Side-chain changes at the interface of an antibody Fv and a BrnT family toxin

The starting design was an antibody Fv modelled against a bacterial BrnT family toxin, its heavy-chain loops resting on a largely hydrophobic patch and its light-chain loops lying along an adjoining strand. Every structure and every verdict on binding here came from computation, not experiment.

Target sequence: MEFEWDNAKEGANRKKHGIDFQTAAKVFLDPFAIEFDDLDTTGELRINMIGLVDGRMLFVTYTMRGETVRIISARGAEPHEKRKYHET

Starting design: VH: QVQLVQSGAEVKKPGASVKVSCKAFGYTDDLVLYHWVRQAPGQGLEWVGWIFYSDGITNYAQKFQGRVTMTRDTSISTAYMELSRLRSDDTAVYYCARSRLAFRYLDIWGQGTMVTVSS VL: DIQMTQSPSSVSASVGDRVTIACRASESRFIWRNWYQQRPGKAPQLLIYAKQNPMSGVPSRFSGSGSGTDFTLTINSLQPEDFATYYCQQGNGRGWTFGGGTKLEIK

The predicted pose of the binder on its target:
């Protein structure tokens, strides 16, 4: 499992949300993390993931490029997302 | 390359307990989930639970809460499942299987352990 | 808990036939829809992961597809070794479940 990302998108994400993608990648270490598809209006498959990183719950969006995970965005989870994580 | 080898068949009476072992060969990564999946004769697969090998955190199917205990011994690369208060409908083959933490599929399976519960 | 409904429960077919097995999840879209093959007396083996990705060494006659809650496994041109039981599965957070299985028998 390898990770990649666009450095400009990481920079924008860090400015907007205070989270870099190296930290976001740690969400894959949470055995309780939950995932679900997120199709946009163009039909591009994106995967949303909710999981704990260092005690903070993150919402991470990624896509698969072969066997490589491409991180698209990361932010703190919202209250309804935290509830979804705990209900599952 | 990687193999999961399980302990041998067991015959138990109702009310007893059974402990099945699953030893990993050719692979020592601790960022894995060890799953236990059972199959009653002629029936489908039923997920019992998993243990996170790294820290021993467990997750059990609701049906088995209070009767199942999963443990591991990292010094010998072995995961265990213990099922207590056995009854006849616990008769099944018990498989251990692995998922790597970043993936949600069971890519390596043990050979299965037959547990027979009979009067 | 997430329920997985698999159909049919059994099917009789001949070598060379095309067979489609369906699986429906009780909740919304998850990419981790996996298919396993179990030959008589053997442990299950992972065949297809994340709905459409074959494991290494899986023949091209096996394909997976689907969207939303509905997923299929298709076997094009059955071979003698394909007569087995097939299971769909999903794992997500605390929820790990298998479908009821489809036994594929020789006609």
């Amino acid at each position: 499992m390898e990770f990649e990302w666009d450095n400009a998108k990481e920079g924008a994400n860090r400015k907007k949300h205070g989270i870099d993608f190296q930290t976001a990648a740690k969400v894959f270490l949470d055995p309780f993390a939950i995932e679900f598809d997120d199709l946009d209006t163009t039909g591009e498959l994106r995967i949303n993931m909710i999981g704990l990183v260092d005690g903070r719950m993150l919402f991470v969006t990624y896509t698969m490029r072969g066997e490589t995970v491409r991180i698209i965005s990361a932010r703190g989870a919202e209250p309804h997302e935290k509830r979804k994580y705990h209900e599952t | 390359q990687v193999q999961l080898v399980q302990s041998g068949a067991e015959v138990k009476k109702p009310g007893a307990s059974v402990k099945v072992s699953c030893k990993a060969f050719g692979y020592t990564d601790d960022l894995v989930l060890y799953h236990w999946v059972r199959q009653a004769p002629g029936q489908g697969l039923e997920w019992v639970g998993w243990i996170f090998y790294s820290d021993g955190i467990t997750n059990y199917a609701q049906k088995f809460q209070g009767r199942v205990t999963m443990t591991r011994d990292t010094s010998i690369s072995t995961a265990y499942m213990e099922l207590s208060r056995l009854r006849s409908d616990d008769t099944a083959v018990y498989y251990c299987a692995r998922s790597r933490l970043a993936f949600r599929y069971l890519d390596i399976w043990g050979q299965g352990t037959m547990v027979t519960v009979s009067s | 808990d997430i329920q997985m409904t698999q159909s049919p429960s059994s099917v009789s077919a001949s070598v060379g036939d095309r067979v489609t097995i369906a699986c429906r999840a009780s909740e919304s879209r998850f990419i981790w829809r996996n298919w396993y093959q179990q030959r008589p007396g053997k442990a299950p083996q992972l065949l297809i992961y994340a709905k459409q990705n074959p494991m290494s060494g899986v023949p091209s006659r096996f394909s997976g597809s689907g969207s939303g809650t509905d997923f299929t496994l298709t076997i094009n041109s059955l071979q003698p070794e394909d007569f087995a039981t097939y299971y769909c599965q999903q794992g997500n957070g605390r929820g790990w479940t298998f479908g009821g299985g489809t036994k594929l028998e020789i006609k």

Residues were numbered sequentially along each chain. Heavy-chain CDR-H2 covered target Pro31 and Phe32, while CDR-H3 reached target Met1, Phe28 and Leu29. Light-chain Arg29 and Gly93 paired their backbones with target Asp37 and Ala33, respectively. Each mutant was made from the working design, the best found up to that point, and compared with it.

The first mutant, heavy-chain p.Trp50His and p.Ala102Trp with light-chain p.Arg29Asn and p.Tyr49Val, greatly underperformed the starting design in silico. Heavy-chain Trp50 had covered target Pro31 and Phe32, and heavy-chain Ala102 had met target Met1 and Phe28. The mutant could not be placed reliably, leaving no new contacts to interpret.

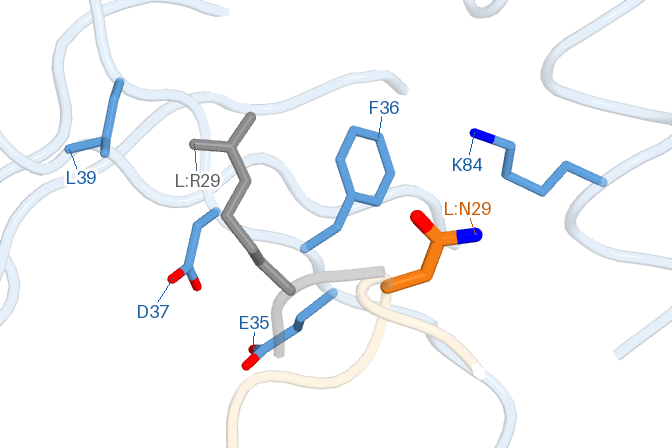
Light-chain p.Arg29Asn, superposed on the earlier pose near target Glu35, Phe36, Asp37 and Leu39, with the old side chain gray, the new orange and target residues blue. Only one of the repeated predictions is pictured each time, with dashes for its possible hydrogen bonds; some don't hold up in repeat predictions, and the text doesn't count them.

Light-chain p.Ile31Tyr, in CDR-L1, outperformed the starting design and was carried forward. Isoleucine had lain against target Leu45 and Ile47. Tyrosine kept both, extended to target Glu35 and Phe36, and formed a backbone-to-backbone hydrogen bond with Glu35. The broader ring probably helped seat the loop against the strand.

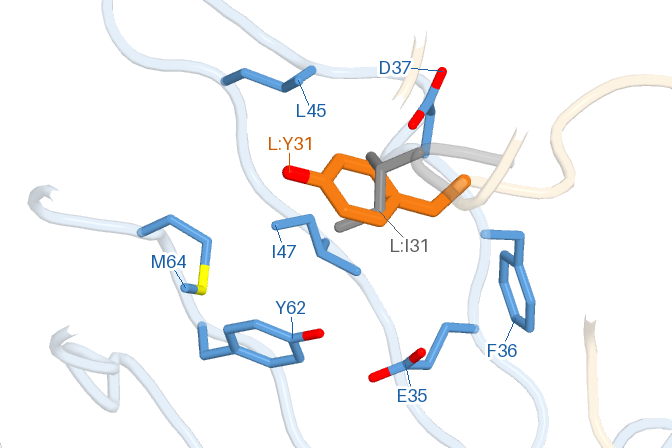
Light-chain p.Ile31Tyr among target Glu35, Phe36, Leu45 and Ile47.

Combining heavy-chain p.Phe103Leu with light-chain p.Phe30Leu, p.Lys51Ser and p.Gly93Leu gave a mutant that underperformed by a wide margin. Light-chain Ser51 lacked the lysine's salt bridge to target Asp37, and light-chain Leu93 touched target Pro31 where glycine had bonded to the Ala33 backbone. Backbone pairing with target Glu35 and Asp37 also vanished, suggesting a poorer alignment along the strand.

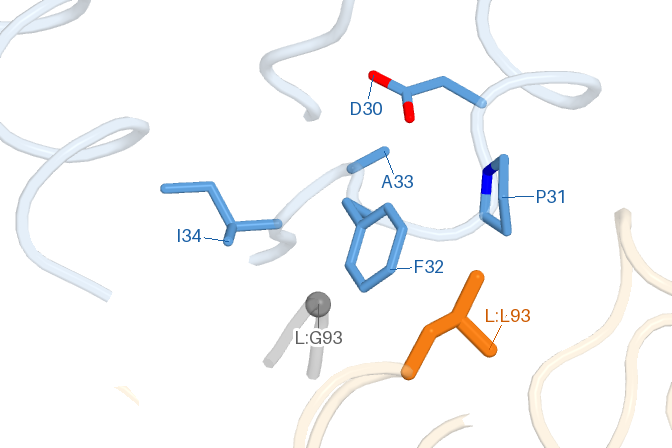
Light-chain p.Gly93Leu beside target Pro31, Phe32 and Ala33.

Heavy-chain p.Arg100Asn and p.Ala102Val, together with light-chain p.Arg29Val and p.Trp32Arg, underperformed the working design. In a shifted pose, heavy-chain Val102 added contact with target Phe28, and light-chain Arg32 replaced a hydrogen bond to target Glu35 with a salt bridge. However, light-chain Val29 lost the arginine's hold on target Phe36, Asp37 and Leu39, which may have outweighed those gains.

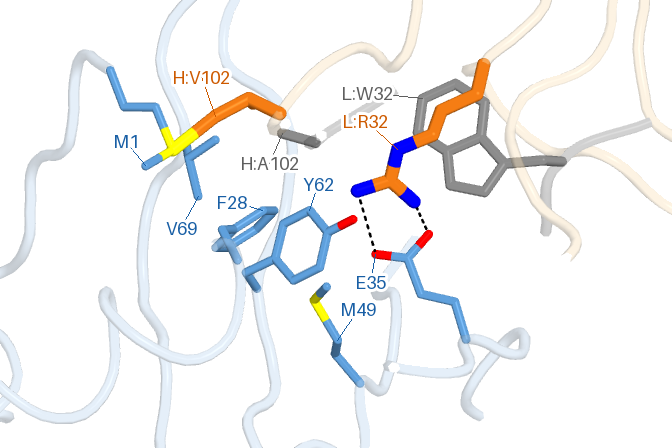
Heavy-chain p.Ala102Val and light-chain p.Trp32Arg with target Met1, Phe28 and Glu35.

Heavy-chain p.Ala102Val and p.Phe103Leu, together with light-chain p.Trp32Arg and p.Gly93Ser, outperformed the working design, and all four were retained. The pose shifted, and the two CDR-H3 positions, previously touching only target Met1, spread across a hydrophobic surface. Heavy-chain Val102 met target Met1, Phe28, Met64 and Val69, while heavy-chain Leu103 lay against target Tyr62 and Met64, its backbone bonding to Tyr62. Light-chain Arg32 formed a salt bridge with target Asp37, and light-chain Ser93 hydrogen-bonded to target Glu35 instead of Ala33. Aliphatic groups on the nonpolar patch and polar partners for the acids plausibly compensated for lost CDR-L1 backbone pairing, although no single change could be credited.

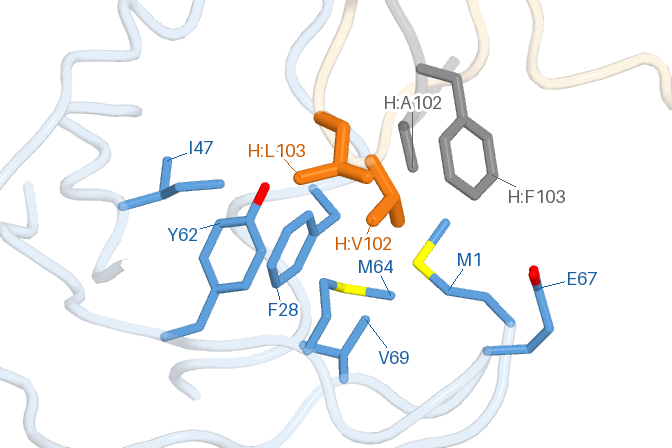
Heavy-chain p.Ala102Val and p.Phe103Leu among target Met1, Phe28, Tyr62, Met64 and Val69.

On its own, light-chain p.Phe30Leu underperformed this new working design. The CDR-L1 phenylalanine had come to sit among target Ile34, Phe36, Ile50, Glu81 and Lys84, between strands and a helix. Leucine reached only Phe36 and Lys84, apparently filling the site less completely than the flat aromatic ring.

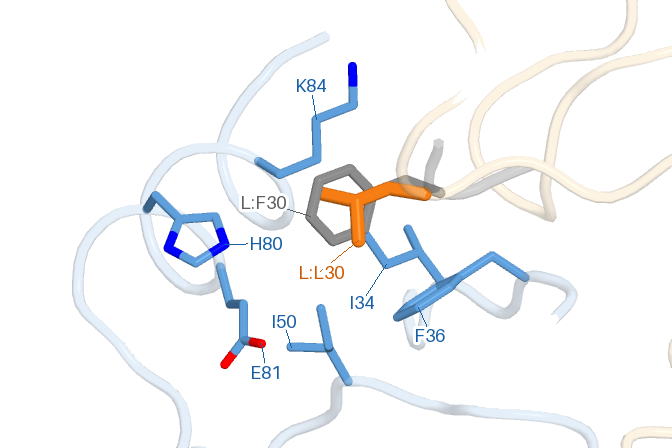
Light-chain p.Phe30Leu with target Ile34, Phe36, Ile50, Glu81 and Lys84.

When light-chain p.Phe30Leu came with p.Lys51Ala, p.Asn53Phe and p.Asn92Phe on the same chain, the mutant also underperformed. Light-chain Phe53 extended from target Leu45 to Gly43 and Glu44, but light-chain Leu30 merely grazed target Asp37, and light-chain Phe92 touched target Thr88 in place of Ile34 and Glu35. Added contact at the edge seemingly could not repay losses at the centre.

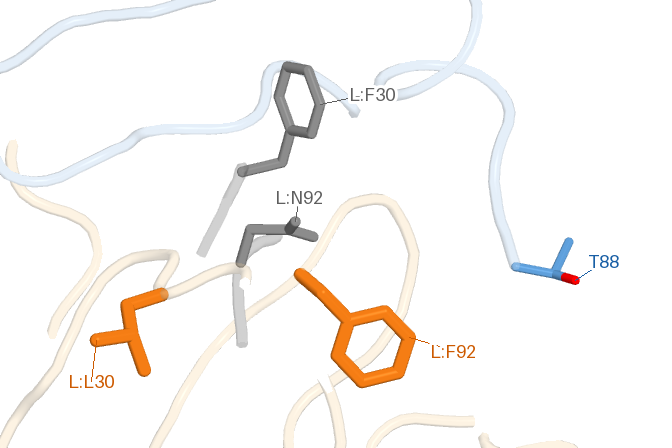
Light-chain p.Phe30Leu and p.Asn92Phe with target Thr88, the earlier binder superposed on the new pose.

Heavy-chain p.Val102Trp underperformed severely in silico. Tryptophan touched the same target residues as valine and added a backbone hydrogen bond to target Tyr62. Elsewhere, heavy-chain Arg104 lost its bond to the target Phe28 backbone, and light-chain Ser93 lost one to target Glu35. The bulky indole may have been accommodated at the expense of other contacts.

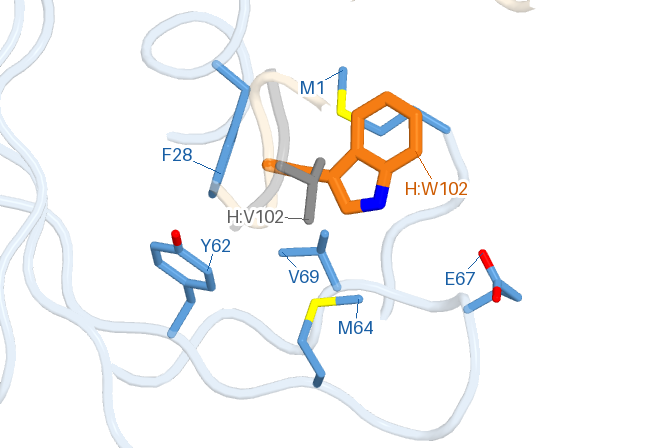
Heavy-chain p.Val102Trp among target Met1, Phe28, Tyr62, Met64 and Val69.

A mutant carrying heavy-chain p.Arg104Ala and light-chain p.Lys51Asn, p.Asn92His and p.Arg94Val greatly underperformed, and its placement was uncertain. Heavy-chain Arg104 had hydrogen-bonded to the target backbone at Phe28, Asp30, Pro31 and Ala33, as light-chain Arg94 had at Phe32 and Tyr85. Alanine and valine side chains cannot donate such bonds, a likely cause that this combination did not isolate.

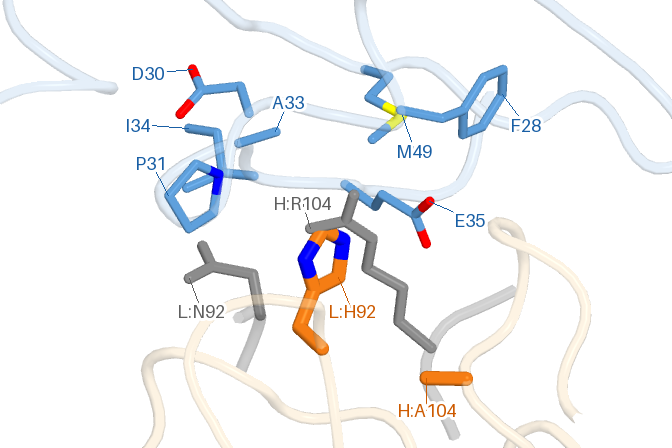
Heavy-chain p.Arg104Ala and light-chain p.Asn92His with target Phe28, Asp30, Pro31, Ala33, Ile34 and Glu35.

Heavy-chain p.Arg100Pro with light-chain p.Phe30Pro, p.Tyr31Thr and p.Arg94Gly underperformed heavily and adopted a different pose. The salt bridge from heavy-chain Arg100 to target Glu67 disappeared. Light-chain positions 30 and 31, both formerly against target Lys84, made no lasting contact, and light-chain Gly94 only brushed target Pro31. Besides removing large side chains, the prolines and glycine may have reshaped the loops.

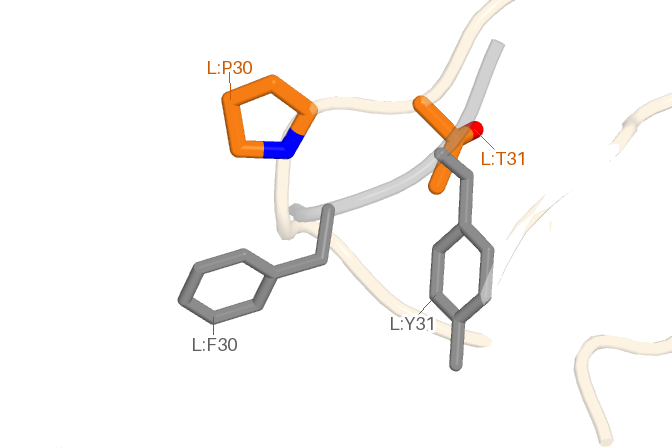
Light-chain p.Phe30Pro and p.Tyr31Thr, with the earlier binder superposed on the new pose.

Heavy-chain p.Leu31Phe and p.Ile57Val with light-chain p.Asn53Tyr and p.Arg94His roughly matched the working design and were not adopted. The heavy-chain replacements kept their respective contacts with target Leu29 and Phe32. Light-chain Tyr53 added hydrogen bonds to the target backbone from Gly43 to Leu45, while light-chain His94 preserved the bond to target Phe32 and exchanged that to Tyr85 for one to Glu87. Light-chain Phe30 lost target Ile34, so gains and losses may have cancelled.

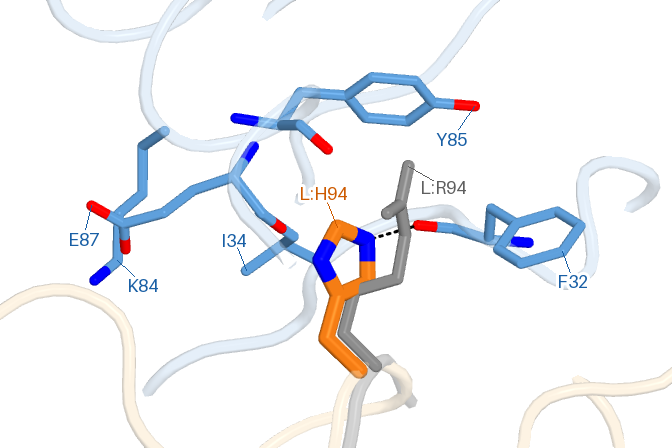
Light-chain p.Arg94His near target Phe32, Ile34, Tyr85 and Glu87.

With light-chain p.Gly95His alone, the mutant underperformed by a large margin. Neither residue at this CDR-L3 position made persistent contact with the target, yet the pose shifted, breaking the salt bridge between light-chain Glu27 and target Lys84. The effect was presumably indirect, with glycine permitting a loop shape that histidine disfavored.

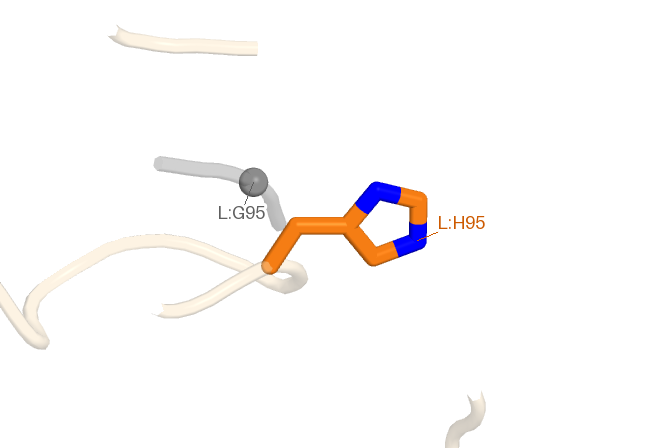
Light-chain p.Gly95His, with no target residue near enough to be drawn.

Heavy-chain p.Asn59Asp, in CDR-H2, underperformed greatly. Asparagine had rested against target Phe32, whereas aspartate found no stable partner, and light-chain Phe30 lost target Ile50. Because the two side chains are almost equal in size, the new negative charge was the likelier cause, perhaps being poorly tolerated beside an aromatic ring.

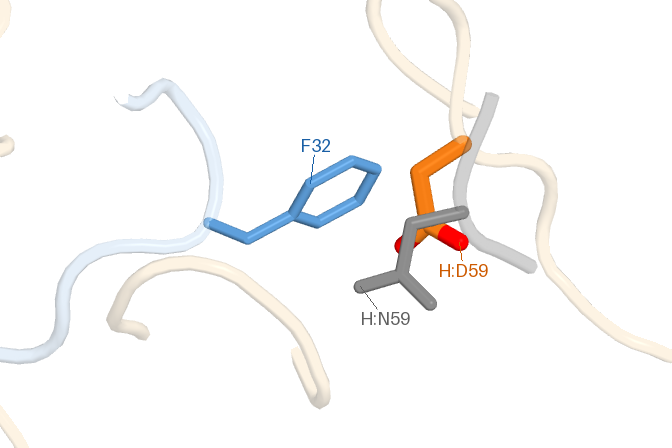
Heavy-chain p.Asn59Asp beside target Phe32.

The combination of heavy-chain p.Phe52Val and p.Leu103Trp with light-chain p.Arg29Ser and p.Arg94Met underperformed severely. Heavy-chain Trp103 touched target Met64 and Val69 but lacked leucine's contact with Tyr62, while heavy-chain Val102 lost Met64 and Val69, as though displaced by its larger neighbor. The hydrogen bonds from the replaced light-chain arginines to target His80, Phe32 and Tyr85 also went, so the cause could not be narrowed to one change.

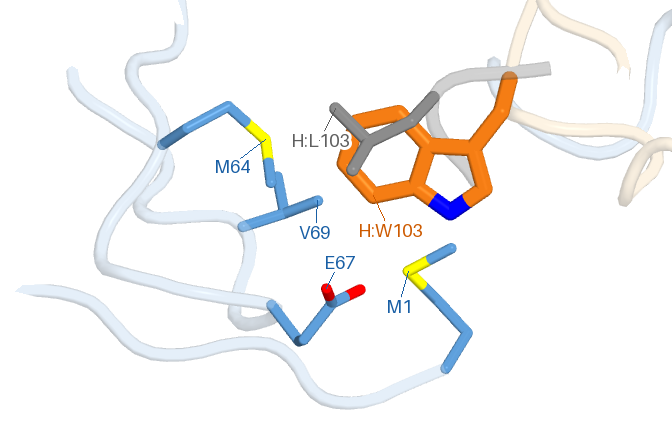
Heavy-chain p.Leu103Trp near target Met1, Met64, Glu67 and Val69, the earlier binder superposed on the new pose.

Light-chain p.Phe30Val underperformed the working design by a wide margin. Of the site that phenylalanine had filled, valine only skimmed target Phe36, and light-chain Glu27 and Tyr31 lost their polar links to target Lys84. The single changes thus ran from phenylalanine down through leucine to valine, consistent with a need for reach and surface area.

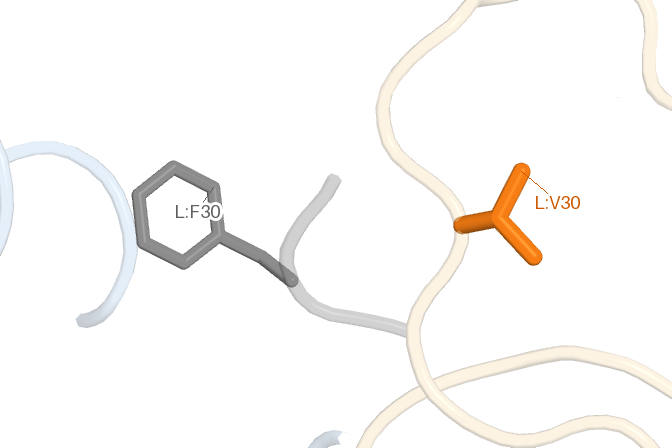
Light-chain p.Phe30Val, with the earlier binder superposed on the new pose.

Together, light-chain p.Arg29Asn, p.Phe30Glu, p.Ala50His and p.Asn92Arg underperformed heavily in silico. In a shifted pose, light-chain Asn29 lost target His80, His50 lost target Leu45, and Arg92 moved to target Thru88's end of the chain. Light-chain Glu30 scarcely met target Glu35. A carboxylate was probably ill suited to the largely hydrophobic site of the former ring, though the other changes may have contributed.

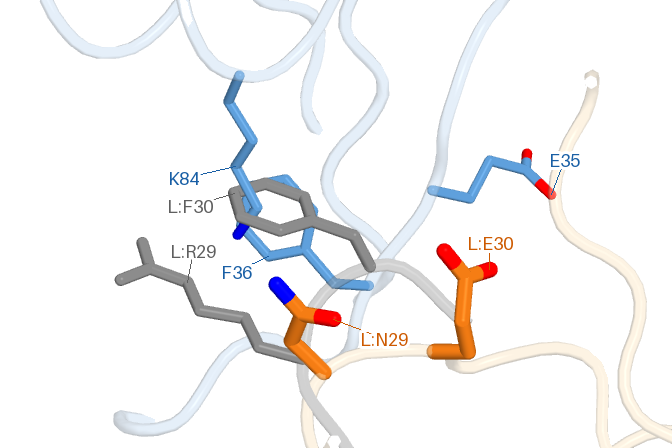
Light-chain p.Phe30Glu and p.Arg29Asn near target Glu35, Phe36 and Lys84, the earlier binder superposed on the new pose.

Heavy-chain p.Leu31Tyr, in CDR-H1, underperformed the working design. Both side chains lay against target Leu29, so the local contact did not explain the result. Farther away, heavy-chain Arg104 and light-chain Ser93 lost hydrogen bonds to target Phe28 and Glu35, respectively, although other bonds to Glu35 appeared.

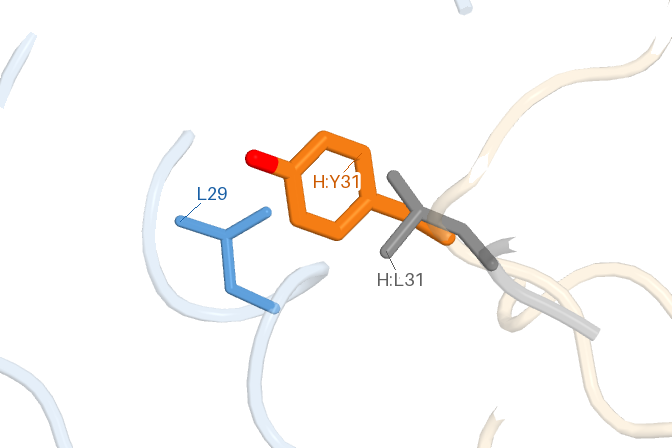
Heavy-chain p.Leu31Tyr beside target Leu29.

The best design overall therefore carried heavy-chain p.Ala102Val and p.Phe103Leu with light-chain p.Ile31Tyr, p.Trp32Arg and p.Gly93Ser. It far outperformed the starting design in silico, and its interface was predicted with confidence.

Final design: VH: QVQLVQSGAEVKKPGASVKVSCKAFGYTDDLVLYHWVRQAPGQGLEWVGWIFYSDGITNYAQKFQGRVTMTRDTSISTAYMELSRLRSDDTAVYYCARSRLVLRYLDIWGQGTMVTVSS VL: DIQMTQSPSSVSASVGDRVTIACRASESRFYRRNWYQQRPGKAPQLLIYAKQNPMSGVPSRFSGSGSGTDFTLTINSLQPEDFATYYCQQGNSRGWTFGGGTKLEIK

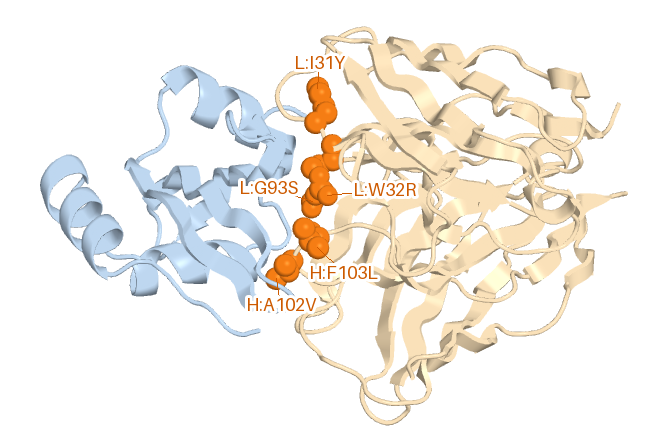
The final complex, with the target pale blue, the binder pale orange and side chains differing from the start as orange spheres.

On the heavy chain, the predictions favored moderately sized aliphatic residues, Val102 and Leu103, against the target patch of Met1, Phe28, Tyr62, Met64 and Val69. They also favored neutral Asn59 beside target Phe32. Heavy-chain Arg104 supplied hydrogen bonds to the target backbone, and the rings of heavy-chain Trp50 and Phe52 covered target Pro31, although these three were only ever changed in combinations.

On the light chain, the predictions favored aromatic Phe30 between target Ile34, Phe36, Ile50 and the nearby helix, with Tyr31 alongside at target Lys84. The acidic target residues Glu35 and Asp37 were best met by a combination including light-chain Ser93 and Arg32, and either arginine or histidine at light-chain position 94 could bond to the target Phe32 backbone. The clearest things to avoid were a smaller aliphatic residue at light-chain position 30, histidine in place of light-chain Gly95, and, on the heavy chain, tryptophan at 102, aspartate at 59 and, less severely, tyrosine at 31.